A minibinder against human Ly-9

Our starting design is a 72-residue minibinder that lays two helices across the strands and loops of its target, the Ig-like V-type domain of human T-lymphocyte surface antigen Ly-9.

Here is the target: KDSAPTVVSGILGGSVTLPLNISVDTEIENVIWIGPKNALAFARPKENVTIMVKSYLGRLDITKWSYSLCISNLTLNDAGSYKAQINQRNFEVTTEEEFTLFVYEQLQEPQ

And here is the starting design: SRKETIRKIKKAESKIKTYRLIVKQAKIYMAEEAAEGKNTPNGQMFKAVYYEVREFIRQYQVFLKRLKAMLQ

Folding the sequences together gives this model.
């Protein structure tokens, strides 16, 4: 059951949120965020989020209730494919959300 | 149905692949901290994640074996 990736755009040096829409009734076991090259974050209820890549320390945040990923201080290298794997306590239920992130340079306007 | 079982197999294989990536990254992080003589709170968290995710892998491997048996 595939859906087209959600396109998200951000400005170089700015911030972007890759939003998840998880029902509050969902019994989450964990949420794993996978970036273009590596797993980025391992999130569990009632636990501190584990940031998996040292270069992302201080630039990634996971929203406590929605598990959305916020990337701050965007670089051109952050562009690419991202996936959230949402693993429920029901062993057989997993949802995946895919994103394509574009990062653009903001040109200074004349005047 | 057979199509449904195949879909579940592919999903389970994808989960195991993702969990193995987490384990690999956790091992690398812990090895780097050990080489530097460090024991930071983030490193302690990686150790807990490592063992927890290894158990998830084991559980999904059992589930996967059961699914494959259903296809005969």
């Amino acid at each position: 059951k595939d859906s087209a990736p959600t396109v998200v755009s951000g400005i170089l040096g700015g911030s972007v949120t890759l939003p998840l829409n998880i029902s509050v009734d969902t019994e989450i076991e964990n949420v794993i965020w996978i970036g273009p090259k590596n797993a980025l974050a391992f999130a569990r209820p009632k636990e501190n989020v584990t940031i998996m890549v040292k270069s992302y320390l201080g630039r990634l945040d996971i929203t406590k209730w929605s598990y959305s990923l916020c990337i701050s201080n965007l670089t051109l290298n952050d562009a690419g494919s991202y996936k959230a794997q949402i693993n429920q306590r029901n062993f057989e239920v997993t949802t995946e959300e895919e994103f394509t992130l574009f990062v653009y340079e903001q040109l200074q306007e004349p005047q | 149905s057979r199509k449904e079982t195949i879909r579940k197999i592919k999903k389970a294989e994808s989960k195991i692949k993702t969990y193995r990536l987490i384990v690999k990254q956790a091992k690398i992080y812990m090895a780097e901290e050990a080489a530097e003589g460090k024991n930071t709170p983030n490193g302690q968290m990686f150790k807990a994640v490592y063992y927890e995710v290894r158990e998830f892998i084991r559980q999904y491997q059992v589930f996967l074996k059961r699914l494959k048996a259903m296809l005969q």

The binder's first helix runs from target Glu92 and Thr94, over Ile32 and Ile34, to Lys54. The second returns past target Thr50 and Phe42 to Phe91. All structures and binding effects here are computed, not measured, and may be mistaken.

We begin with K15R. Binder Lys15, in the first helix, rests against target Asn87 and Thr94, hydrogen bonding to Thr94 and the Phe91 backbone. The replacement brings a large predicted gain and becomes the running best. Arginine bonds to target Asn87, Thr94 and the backbones of Gln88 and Val93. Its broad guanidinium group probably bridges these strands better than lysine's amine can.

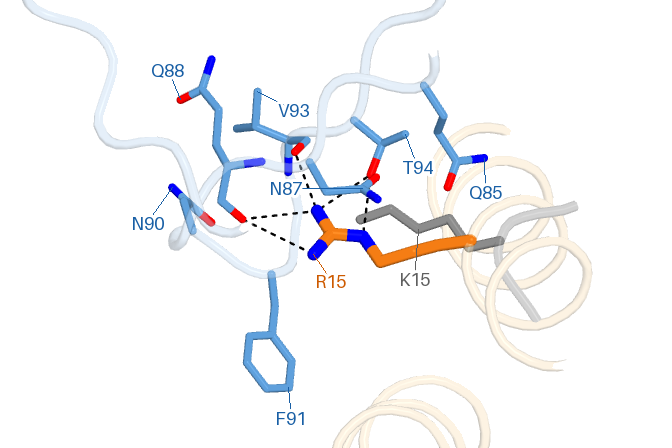
K15R near target Asn87 and Thr94, with the old side chain gray, the new one orange and target residues blue. Each close-up shows one of several predicted models, with close polar atoms joined by dashes; the text follows the consensus of the predictions, so the two can differ.

Next is K11I, a turn earlier, where binder Lys11 hydrogen bonds to the backbone of target Thr94. This variant underperforms in silico. Isoleucine touches target Phe91 and Thr94, but that apparently cannot repay the loss of the backbone bond and of binder Lys8's salt bridge to target Glu92.

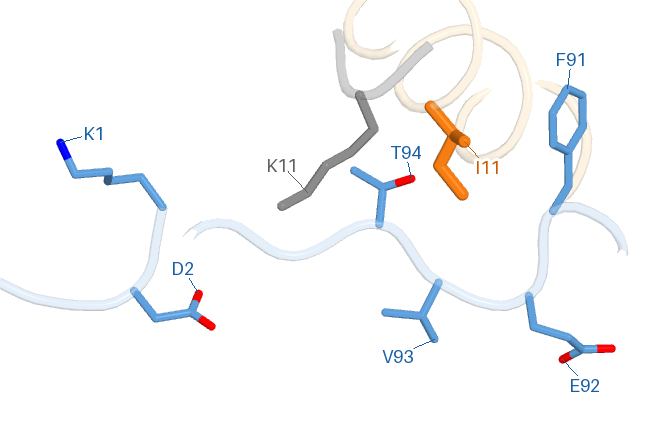
K11I beside target Phe91, Glu92 and Thr94.

E32F replaces binder Glu32, which forms a salt bridge with target Lys54 late in the first helix. It scores about level with the running best and is not kept. Phenylalanine finds no lasting partner, and binder Tyr29 also leaves target Lys54, suggesting that these contacts contribute little.

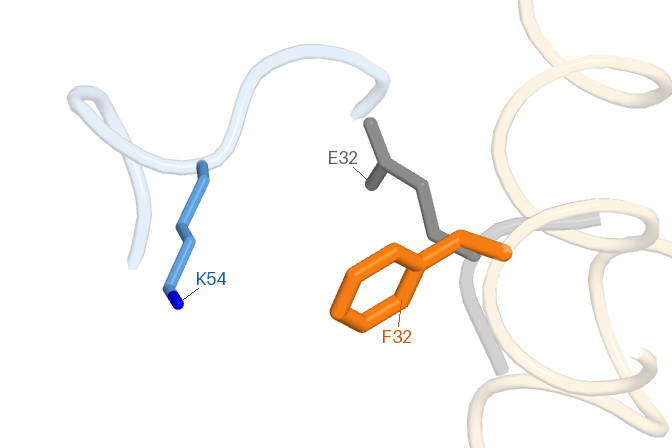
E32F beside target Lys54.

With K11N, a short polar side chain replaces the lysine that reaches the backbone of target Thr94. The result is a predicted loss. Asparagine touches Thr94 but bonds to the target's Glu92 backbone instead, so lysine's reach may matter more than polarity alone.

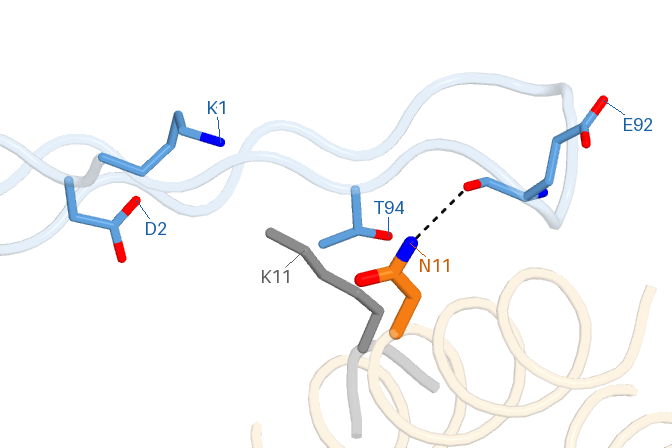
K11N near target Glu92 and Thr94.

R15Y puts an aromatic ring in place of the arginine linking target Asn87, Gln88, Val93 and Thr94. It is predicted to bind worse. Tyrosine lies against target Gln85, Thr94 and Glu96 and bonds to the Thr94 backbone, which seems a poor substitute for bridging the strands.

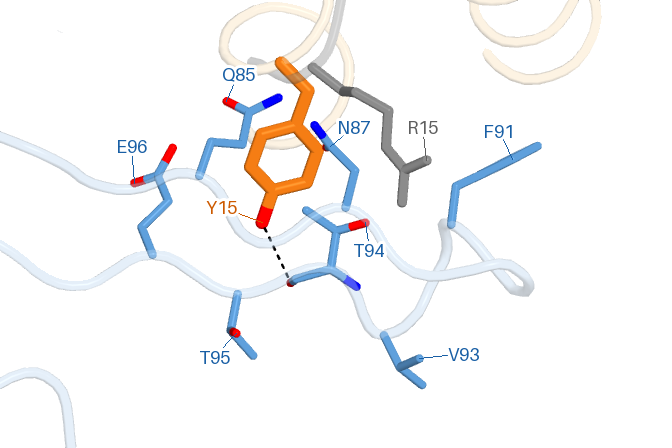
R15Y among target Gln85, Thr94 and Glu96.

R15I exchanges the same arginine, with its bonds around target Asn87 and Thr94, for a branched hydrocarbon. It scores far below the running best. Isoleucine touches target Gln85 and Thr94, but its side chain cannot hydrogen bond, which may explain why it fares worse than tyrosine.

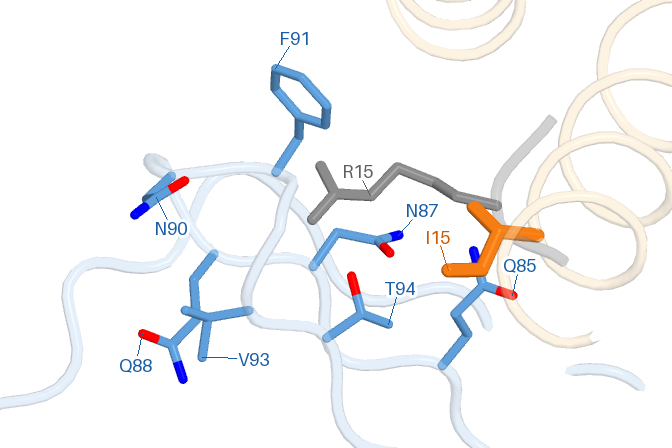
R15I among target Gln85, Asn87 and Thr94.

One turn along, Y19N shortens binder Tyr19, which covers target Asn30 and Ile32 and hydrogen bonds to Asn30. The predicted loss is large. Asparagine bonds to target Gln85 instead, and the binder shifts on the target. The ring probably helps seat the whole helix.

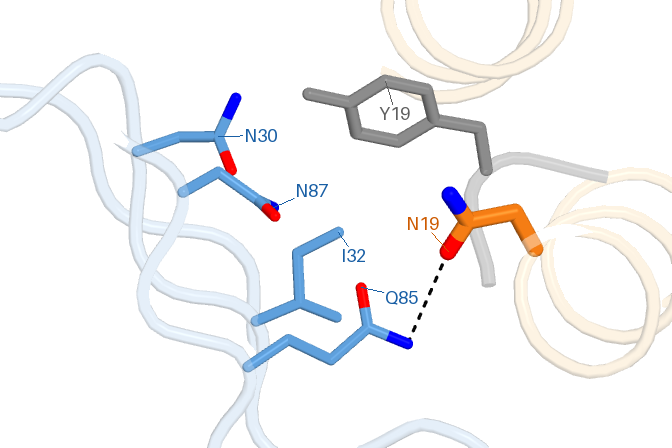
Y19N with target Asn30, Ile32 and Gln85.

S14Y enlarges binder Ser14, which in the running best hydrogen bonds to target Gln85 and Glu96. The replacement underperforms in silico. Tyrosine keeps the bond to target Glu96 and leans on Gln85 and Thr94, while binder Thr18 parts from target Ile34. A small polar residue likely fits these strands more closely.

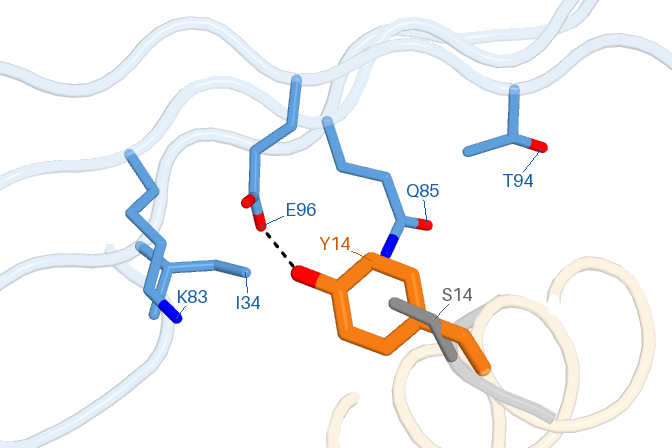
S14Y near target Gln85, Thr94 and Glu96.

Now take K11T, again replacing the lysine bonded to the target's Thr94 backbone. It scores below the running best. Threonine touches target Phe91, and although contacts appear elsewhere, that backbone bond is missing, as with isoleucine and asparagine. This is plausibly their shared weakness.

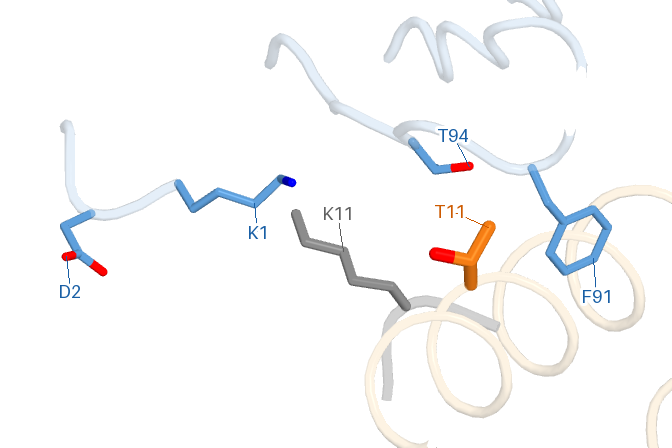
K11T beside target Phe91 and Thr94.

On the second helix, F63Y adds a hydroxyl to binder Phe63, which sits against target loop residues Phe91 and Glu92. Predicted binding is essentially unchanged, and phenylalanine stays. Tyrosine retains only the contact with target Phe91, perhaps the one that matters here.

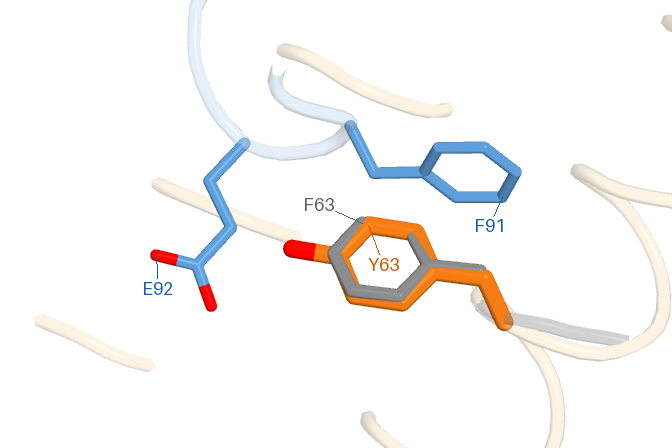
F63Y beside target Phe91 and Glu92.

Back on the first helix, L21Y replaces a leucine nestled against target loop residues Asn38 and Ala39. This design is predicted to bind worse. Tyrosine keeps those neighbors and adds a hydrogen bond to the target's Lys37 backbone, so the contacts do not explain the result.

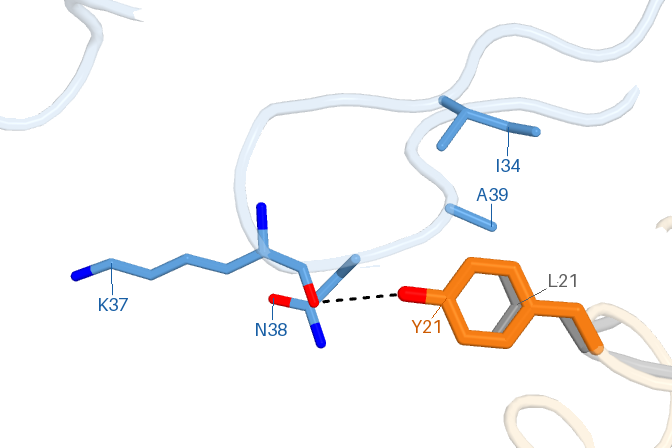
L21Y with target Lys37, Asn38 and Ala39.

F46V trims binder Phe46, which meets target Thr50 and Met52 from the second helix. It outperforms the running best in silico and is carried forward alongside Arg15. Valine touches the same residues, while binder Leu21 trades target Ala39 for Ile34, and binder Ile22 gains target Ala39 and Phe42. The smaller side chain may let the neighboring helix settle more snugly.

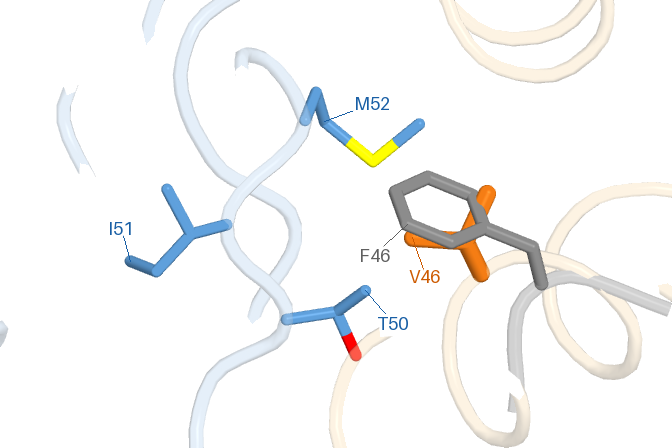
F46V against target Thr50, Ile51 and Met52.

From this new running best, V46Y puts a ring where valine touches target Thr50 and Met52. We see a predicted loss. Tyrosine keeps target Thr50 and bonds to the Ile51 backbone but loses Met52, and binder Leu21 leaves target Ile34. Bulk here seems to undo the closer fit.

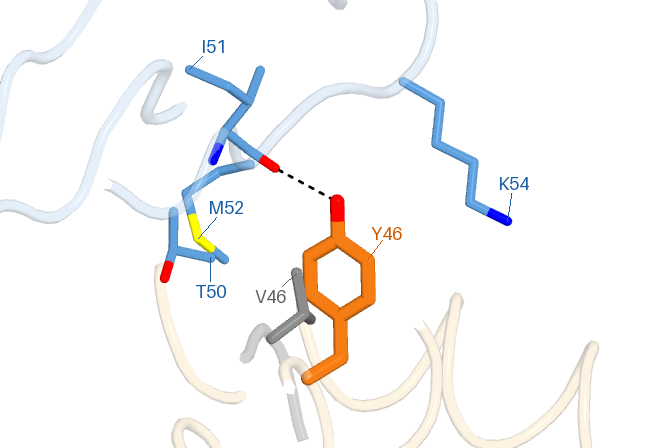
V46Y near target Thr50, Ile51 and Met52.

Next door, M45S shortens binder Met45, which lies along target Asn48 and Thr50. The variant scores about the same, so methionine remains. Serine touches target Thr50 and hydrogen bonds to it, possibly offsetting the lost bulk.

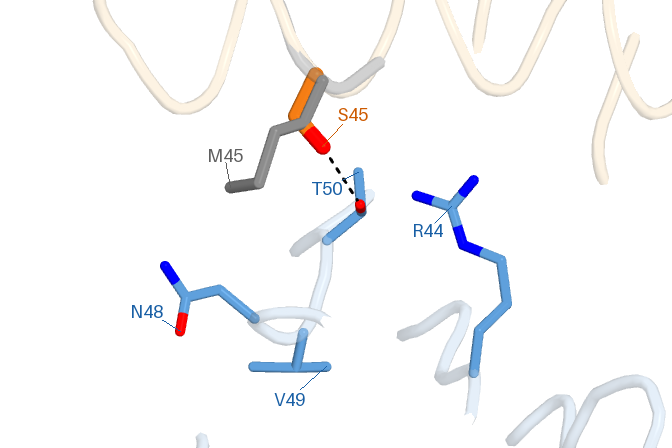
M45S beside target Asn48 and Thr50.

Y60K replaces binder Tyr60, which rests on target Phe91 and bonds to its backbone. There is no clear predicted gain or loss, and tyrosine stays. Lysine forms a salt bridge with target Glu92, apparently an even trade on the same loop.

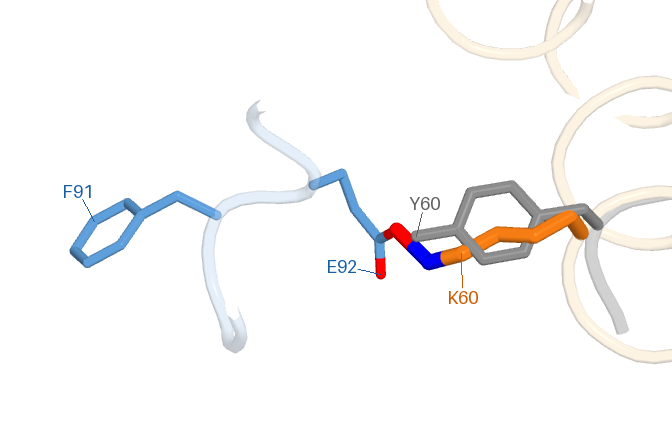
Y60K with target Phe91 and Glu92.

Another trial makes R15Y, now with binder Val46 present and the arginine still bonded to target Asn87, Gln88, Val93 and Thr94. It scores below the running best. Tyrosine touches and bonds to target Thr94 alone, while binder Lys11 loses its bond to target Thr94 and binder Ser14 its bonds to target Gln85. Arginine may therefore support its neighbors too.

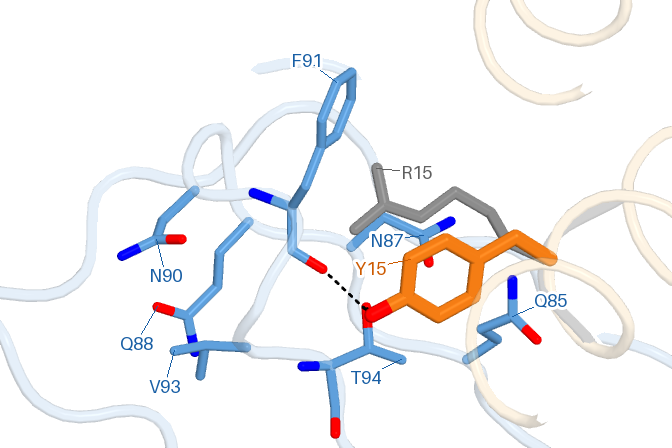
R15Y among target Asn87, Gln88, Val93 and Thr94.

The best design in this series carries K15R and F46V, and is predicted to bind far better than the start, with a confidently modelled interface.

Its sequence is: SRKETIRKIKKAESRIKTYRLIVKQAKIYMAEEAAEGKNTPNGQMVKAVYYEVREFIRQYQVFLKRLKAMLQ

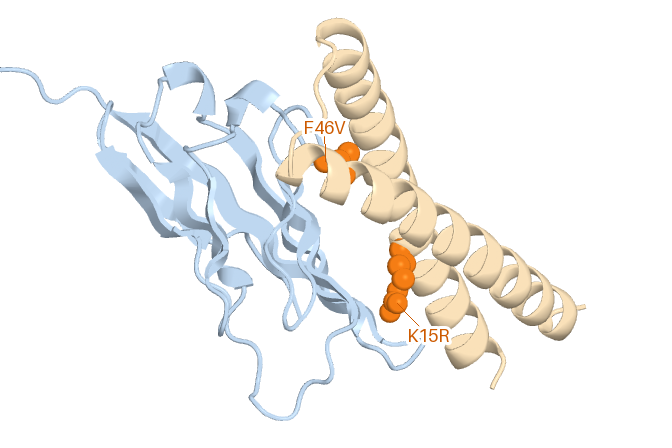
The final complex, with the target pale blue, the binder pale orange and the side chains changed by K15R and F46V as orange spheres.

So what does this target want? Above all, the predictions favor a first helix with Arg15 hydrogen bonding across the target strands at Asn87 and Thr94, and with Tyr19 reaching target Asn30 and Ile32. Beside them they favor the binder's long Lys11 for the target's Thr94 backbone, and its small, polar Ser14 for target Gln85 and Glu96. Near target Ile34 and Met52, they prefer aliphatic side chains, binder Leu21 and Val46, to rings.

Binder positions 32, 45, 60 and 63 each tolerate the one replacement tried. What the predictions advise against is shortening Lys11 or Tyr19, giving up Arg15, or putting tyrosine at binder positions 14, 21 or 46, even where it offers a hydrogen bond.